The target is a TfoX N-terminal domain-containing protein.

Target sequence: MSYDEKLAARVRRALNRKQGLSERKMFGGICFMLNGNMCGGVLDDELIVRVLPDEYEAAMKRPHTRAFDFTGKPMKGFVVVSPDGCRSDAALKDWVAVGARCARALPAKGAKKRSRKKQLRAGVATPTLIRR

Starting minibinder sequence: HLTRHEQIKAIIIRRTRELIDAGMGNDDAVDIFLAVLAEVDEEMGGNLSEDDEDYIFEVQTRVLRAMLKALQ

This is the structural model for those sequences.
């Protein structure tokens, strides 16, 4: 699979200069992360947005959205925005802000996701990917 | 005598099972995916090709779907 590099460049520009920004190819697309937590991504020509729990229901009511369900079931907290929903720069910037707000509200990677039930590798969960 | 892709698959299965056993579920699938990919990258020496990444995506998706379905 591939992803729309022009849409990815628009997302990258909207996230410009945010502290802790990194990228990684994932799902056949590209994932944008803040401090190791996904804020959004691009898959094919669609925008993936991570959404705060208390914003998710409202986000899913916006036009040109659907659930992110690559697992076979809807994943709460993620919205897929079709091209019509992010065509203008204003719409794109709004969605990117939604994702950035969510990612910054999450604990830094490896802080609260460790479980005492099983030892998990720390510090390797989200390597920084700095390039296109 | 495992091939490169067989080694990658074994890492995916092992690490995905570990994370799910630690309590991660369907809504954590992105975080599971990222963590498993990082583990593959590290254990394979950081030289993943585009062919490897395509293989990883296909296998990770299949493994994750199967293991998450078993939780339900």
């Amino acid at each position: 699979m591939s992803y729309d590099e022009k849409l990815a460049a628009r997302v990258r520009r909207a996230l410009n200069r945010k502290q802790g920004l990194s990228e990684r190819k994932m799902f056949g697309g590209i994932c944008f992360m803040l401090n190791g937590n996904m804020c959004g991504g691009v898959l094919d020509d669609e925008l993936i947005v991570r959404v705060l729990p208390d914003e998710y229901e409202a986000a899913m009511k916006r036009p040109h959205t659907r659930a992110f369900d690559f697992t076979g079931k809807p994943m709460k907290g993620f919205v897929v925005v079709s091209p019509d929903g992010c065509r203008s720069d204003a719409a794109l910037k709004d969605w990117v802000a939604v994702g950035a707000r969510c990612a910054r509200a999450l604990p830094a990677k490896g802080a609260k996701k460790r479980s005492r039930k099983k030892q998990l590798r720390a510090g390797v969960a989200t390597p920084t990917l700095i390039r296109r | 005598h495992l091939t490169r892709h067989e080694q990658i698959k074994a890492i995916i299965i092992r690490r995905t099972r570990e994370l799910i056993d630690a309590g991660m579920g369907n809504d954590d699938a992105v975080d599971i995916f990222l963590a498993v990919l990082a583990e593959v990258d590290e254990e394979m020496g950081g030289n993943l090709s585009e062919d490897d990444e395509d293989y990883i995506f296909e296998v990770q998706t299949r493994v994750l779907r199967a293991m998450l379905k078993a939780l339900q």

All structures and binding changes here are computed by a model rather than measured in the lab.

How does the starting binder respond to D21→E + N26→Q?

Prediction: The pair is deleterious, and the start remains the incumbent. Position 21 in helix 1 makes no steady contact either way. Binder loop residue N26 hydrogen-bonds to target T71 and the P74 backbone while resting against K73. Glutamine keeps only the T71 bond, suggesting that the shorter amide fits this target loop better.

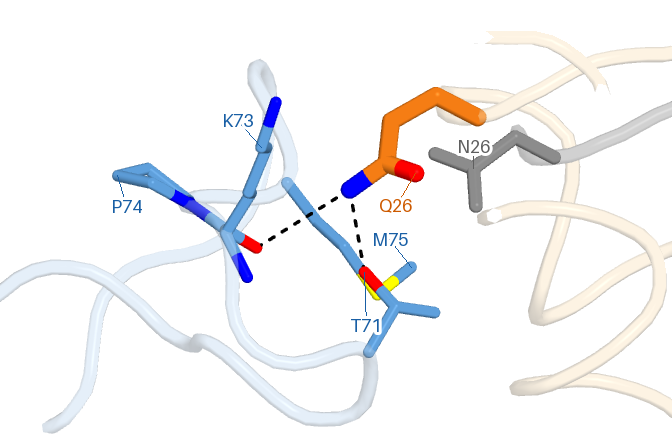
N26→Q beside target T71, K73, P74 and M75, with the old side chain gray, the new one orange and target residues blue. These views use one predicted model apiece and draw its polar contacts as dashes; the text goes by what most predictions agree on, which may be fewer bonds.

What does E18→D + E50→Q do?

Prediction: The variant is neutral and is not kept. Binder position 18 in helix 1 stays clear of the target, while position 50 in helix 3 goes from no lasting contact to grazing target K25.

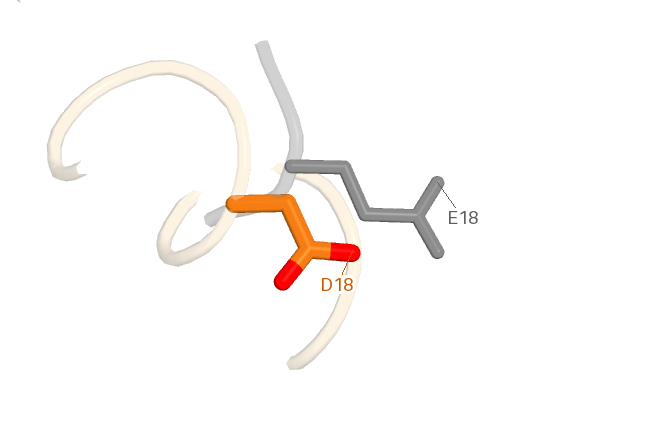
E18→D, with no target residue near enough to draw.

How does L34→N + F57→D compare with the incumbent?

Prediction: It is superior by the score and becomes the incumbent. In helix 2, binder position 34 trades packing against target M26 and M33 for a hydrogen bond to R24. In helix 3, F57 lay against target M1 and F27, whereas D57 meets K25 and M26 and hydrogen-bonds to the F27 and G28 backbone. A carboxylate suits exposed backbone NH groups. The new bonds may outweigh a lost salt bridge from binder D31 to target R50, though neither mutation is tested alone.

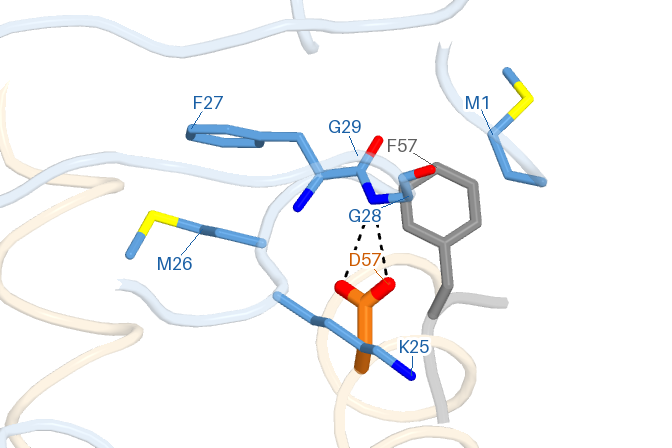
F57→D with target M1 and K25 through G29.

What follows from D27→Y + A38→V + T61→Y?

Prediction: Computed affinity falls sharply, so the incumbent stays. In the binder's loop, Y27 still leans on target K76 but loses aspartate's hydrogen bond to its backbone. V38 in helix 2 only brushes target K113, and Y61 in helix 3 contacts F70 as threonine did. The binder shifts and its N26 loses a bond to the target K73 backbone, so a loosened grip on this loop may contribute.

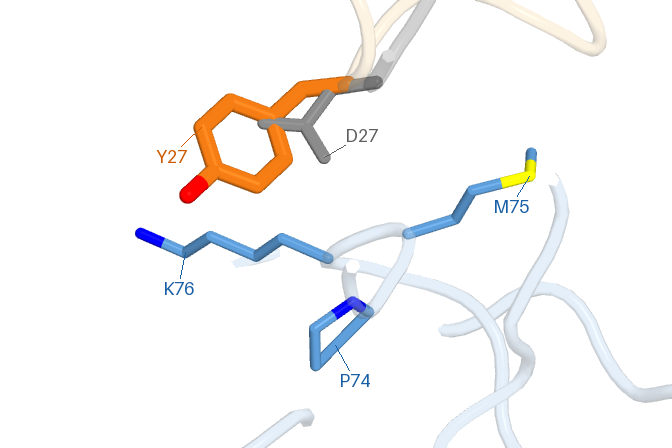
D27→Y with target P74, M75 and K76.

Where does V30→Q + F33→M + N34→D, all in helix 2, leave the binder?

Prediction: It is expected to bind more weakly, and the variant is dropped. Binder V30 nestles among target M26, F27, M38 and F78, but glutamine loses both aromatic partners. Methionine preserves the contacts of binder F33, and D34 forms a salt bridge with target R24 in place of a hydrogen bond. A polar amide in valine's hydrophobic site is the likeliest cost.

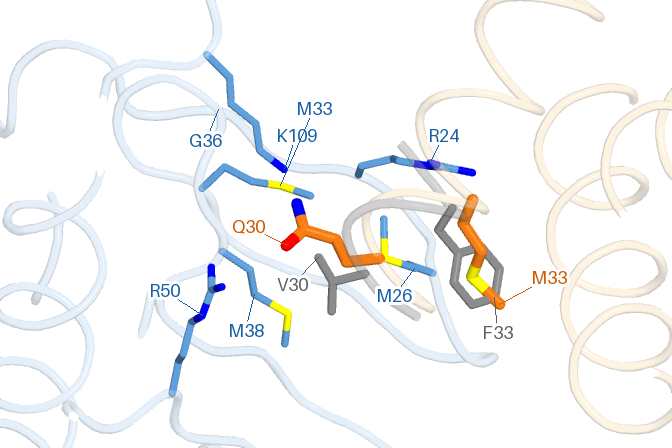
V30→Q + F33→M near target R24, M26, M33, M38 and R50.

What is the effect of L37→Y + A38→D in helix 2?

Prediction: The pair is beneficial and is carried forward. Binder Y37 lies against target R24, as leucine did, and D38 forms a salt bridge to that arginine where alanine had no steady partner. An aromatic ring and a neighboring acid plausibly complement its flat, positive guanidinium group. Binder D31 also regains its salt bridge with target R50.

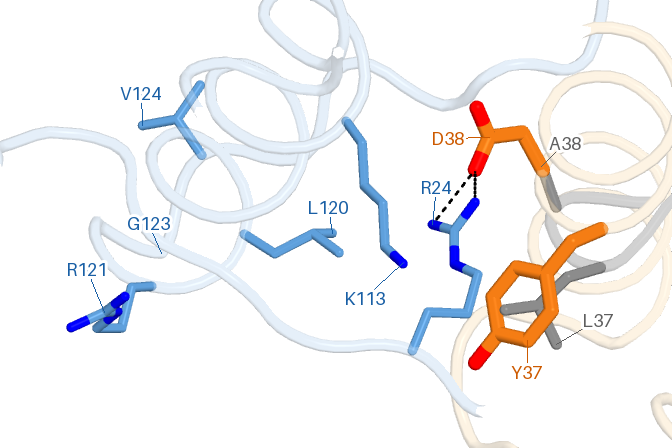
L37→Y + A38→D with target R24, K113, L120 and R121.

How does N26→L + F33→Q fare?

Prediction: It is inferior by the score and is discarded. Binder L26 contacts target F70, K73 and M75, but cannot reproduce asparagine's hydrogen bonds to T71 and the K73 and P74 backbone. Binder Q33 loses touch with target R24 and puts a polar group against hydrophobic M26 and F27. Either change could be responsible.

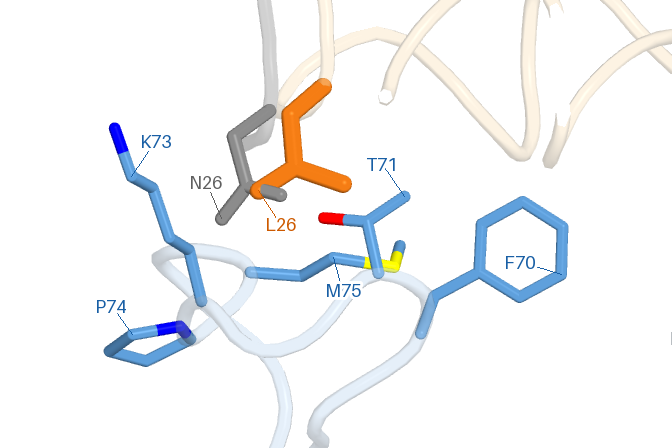
N26→L with target F70, T71, K73, P74 and M75.

What happens with D38→Y + R65→N?

Prediction: Modelled affinity decreases, and the incumbent holds. Binder Y38 gives up the salt bridge with target R24, only skimming R24, G36 and K109. In helix 3, R65 rested on target F70 and hydrogen-bonded to its backbone, while the shorter asparagine scarcely reaches F70 or T71. Both losses may contribute.

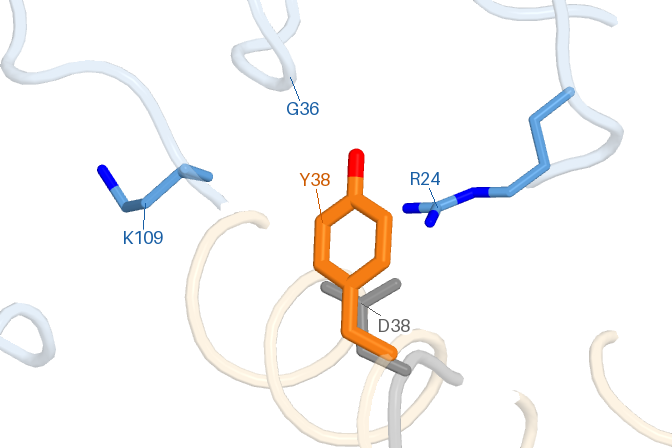
D38→Y with target R24, G36 and K109.

Which way does G45→Q + L64→F move binding?

Prediction: The variant is expected to be a weaker binder and is set aside. Binder loop position 45 has no steady contact before or after. L64 in helix 3 touches target F27 and F70, whereas phenylalanine touches F70 and T71. The larger ring may displace the binder, whose D31 loses target R50 and whose T61 loses a hydrogen bond to the F27 backbone.

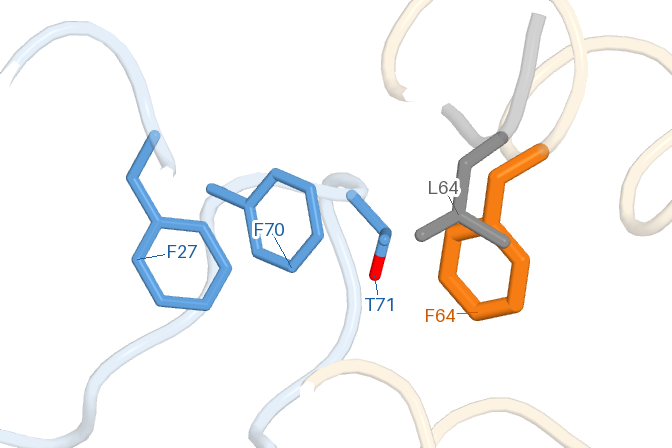
L64→F with target F27, F70 and T71.

What comes of L64→H + K69→L in helix 3?

Prediction: The pair is strongly deleterious, leaving the incumbent in place. Binder H64 keeps target F70 but loses F27, and L69 hardly reaches T71, where lysine rested. Binder T61 again loses its bond to the target F27 backbone. A ring may fit poorly at 64, but these contacts do not fully explain so large a drop.

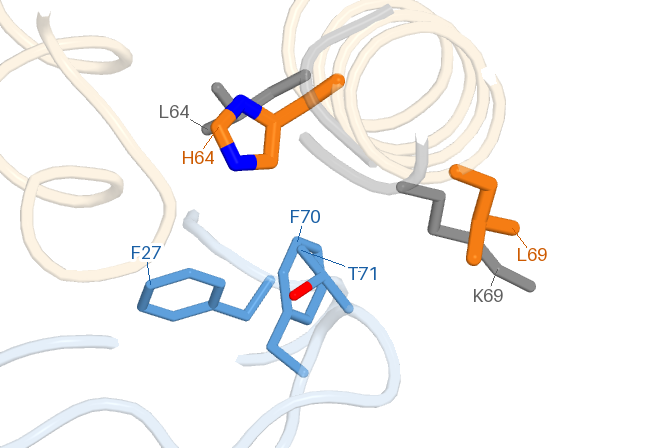
L64→H + K69→L with target F27, F70 and T71.

How does D41→E + Q60→L + R65→K compare?

Prediction: Computed affinity increases, making this the incumbent. In helix 2, binder position 41 swaps a glancing contact with target K113 for one with R24. In helix 3, position 60 remains without a steady partner, and K65 lies against target F70 without arginine's backbone hydrogen bond. The contacts do not explain the gain.

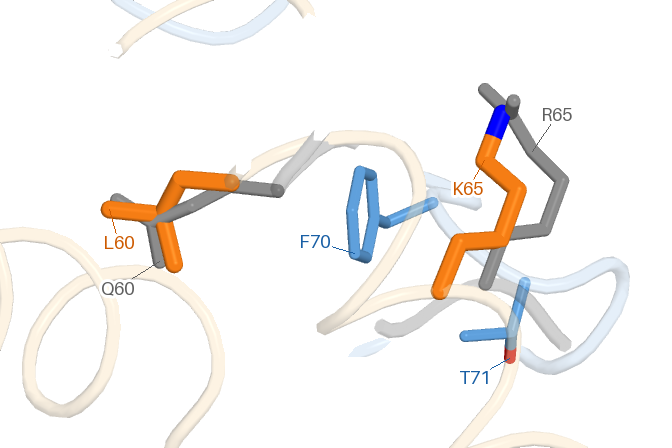
R65→K + Q60→L with target F70 and T71.

What does F33→R + D38→A do to the binder?

Prediction: It is far inferior by the score, and both mutations are dropped. Binder R33 adds a hydrogen bond to the target K25 backbone, but places a charge against M26 and F27. Binder A38 cannot form the salt bridge to target R24, and N34 loses its hydrogen bond to R24 too. The drop probably reflects this undoing of the R24 site, perhaps compounded by another positive charge nearby.

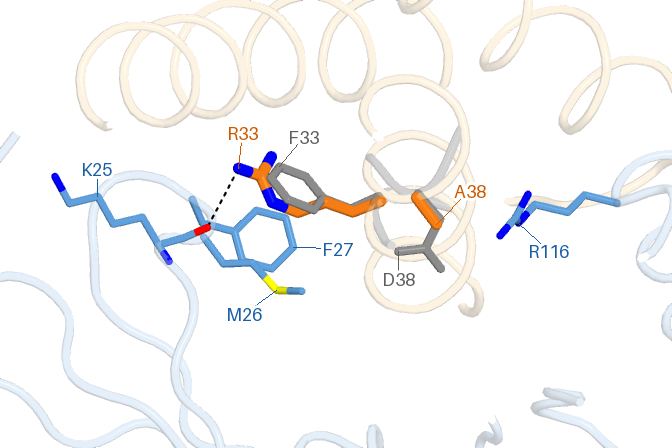
F33→R + D38→A with target K25, M26, F27 and R116, the old binder laid onto the new pose.

What is the result of Y37→F + D38→P?

Prediction: The variant is deleterious and is not adopted. Binder F37 still lies against target R24, but P38 makes only a faint contact in place of the salt bridge. The missing charge is a likely cause, and proline, lacking a backbone NH, may also strain helix 2.

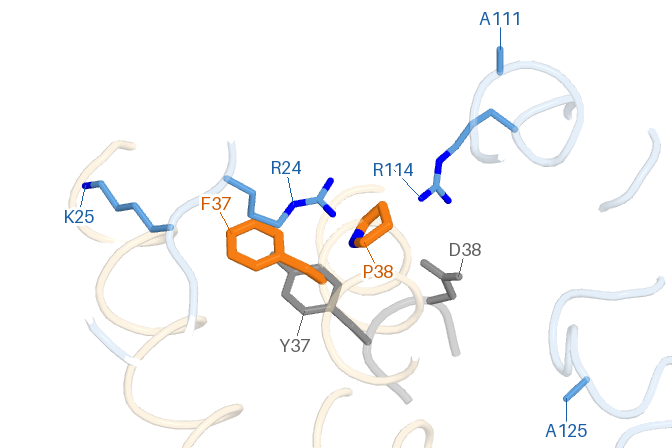
Y37→F + D38→P with target R24, K25, A111, R114 and A125.

How does binding respond to E42→F + L68→T?

Prediction: A weaker binder is expected, so the incumbent stands. In helix 2, binder position 42 goes from grazing target L120 to resting on K112. In helix 3, L68 covers target F70 and T71, while the smaller threonine reaches only T71. Binder K69 and Q72 also let go of target T71, suggesting that the end of this helix is less securely seated.

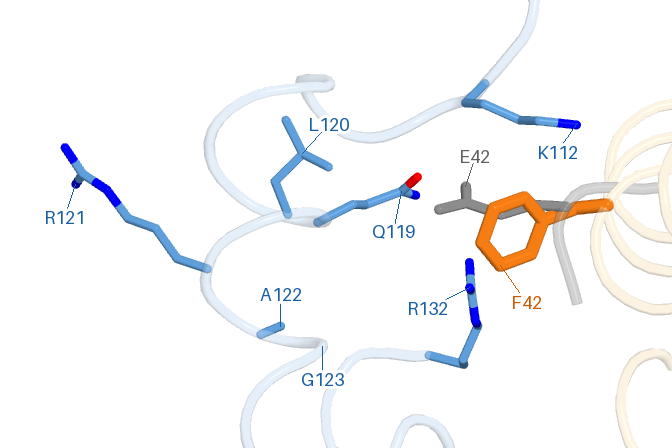
E42→F with target K112, Q119, L120, R121 and R132.

Where does F33→E + Y37→L stand against the incumbent?

Prediction: Modelled affinity decreases steeply, and the variant is discarded. Binder E33 keeps phenylalanine's partners, target M26 and F27, but presses a carboxylate against their nonpolar side chains, which is probably costly. Binder L37 contacts target R24 and now M26 as well, without tyrosine's ring. Binder A29 loses target F70 and V30 loses M26, and a new salt bridge from binder E41 to R24 does not appear to compensate.

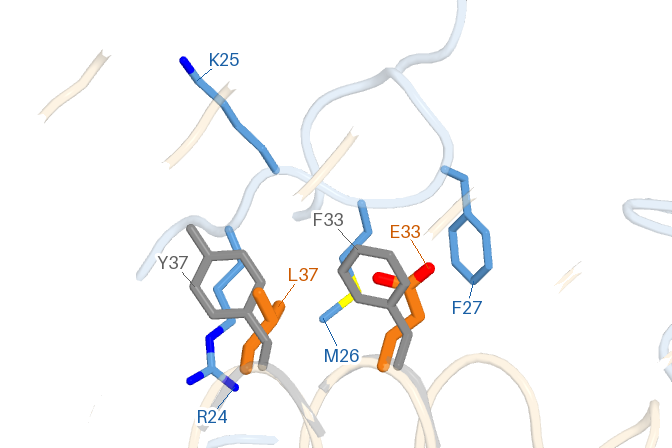
F33→E + Y37→L with target R24, K25, M26 and F27.

What happens with A22→V + L64→D?

Prediction: The pair is neutral, and the incumbent is retained. Binder position 22 in helix 1 loses a marginal contact with target R131. Binder D64 keeps target F70 and loses F27, as phenylalanine and histidine did. Losing F27 therefore seems insufficient to explain those earlier declines, and ring bulk or the accompanying mutations may matter more.

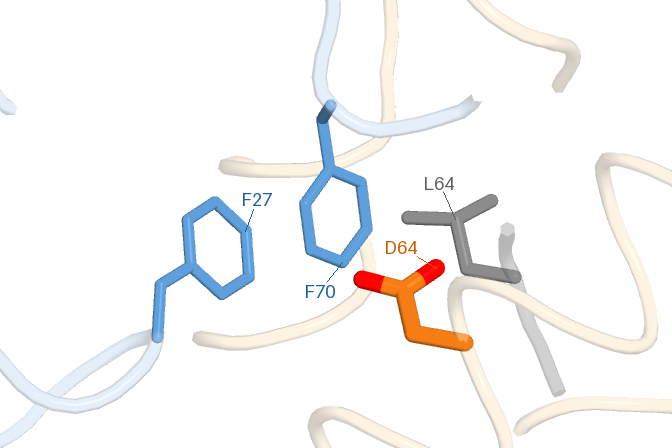
L64→D with target F27 and F70.

How does A29→I + Y37→H, both in helix 2, fare?

Prediction: It is inferior by the score and goes no further. Binder I29 adds target F27 to alanine's partners, F70 and M75, but binder V30 loses F27 and L64 loses F70, which hints at crowding. Binder H37 keeps tyrosine's contact with target R24 and adds a hydrogen bond to it, so its share in the decline is unclear.

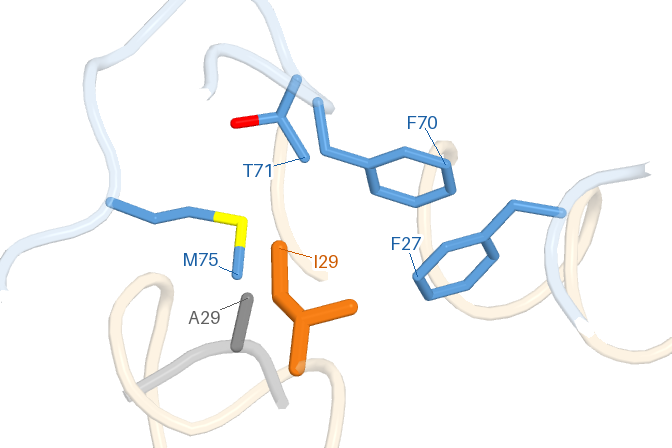
A29→I with target F27, F70, T71 and M75.

What is the effect of G23→W + N26→L + E42→V?

Prediction: The combination is deleterious and is not kept. Binder loop position 23 and helix 2 position 42 lose slight contacts with target R131 and L120, respectively. Binder L26 touches target F70, T71, K73 and M75 but again forfeits asparagine's hydrogen bonds. Every variant replacing N26 is predicted to be weaker, which suggests those bonds matter, though none changes it alone.

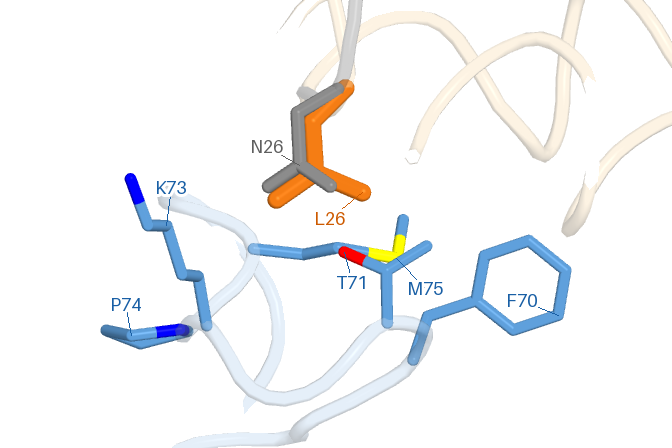
N26→L with target F70, T71, K73, P74 and M75.

The best design overall carries L34→N + L37→Y + A38→D + D41→E + F57→D + Q60→L + R65→K. It is expected to be a far stronger binder than the start, and its modelled interface is confident.

Final sequence: HLTRHEQIKAIIIRRTRELIDAGMGNDDAVDIFNAVYDEVEEEMGGNLSEDDEDYIDEVLTRVLKAMLKALQ

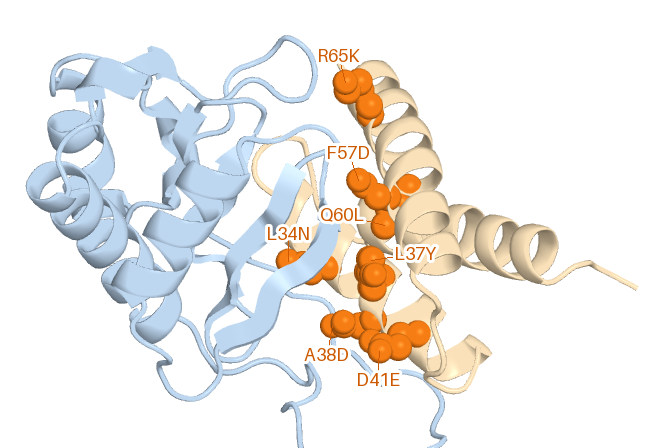
The final complex, with the target pale blue, the binder pale orange and side chains that differ from the start as orange spheres.

Although mutations always came in groups, the predictions favor a hydrophobic center ringed by specific polar contacts. Binder A29, V30 and F33 cover the target patch of M26, F27, M38, F70, M75 and F78, with a small side chain preferred at 29 and nonpolar ones at 30 and 33. Binder T61, L64, K65 and L68 extend that cover around target F70.

At the rim, the predictions favor short polar side chains: binder N26 and D27 for the target loop from T71 to K76, and D57 for the F27 and G28 backbone. Acids meet the target's basic residues, with binder D31 pairing with R50 and K109, and E50 and D54 with K25. Target R24 is best served by binder N34, aromatic Y37 and acidic D38 together. The changes to avoid, by these predictions, are a charge at 33, a polar residue at 30, rings at 64, a smaller residue at 68, and loss of the hydrogen bonds at 26 and 27 or the acid at 38.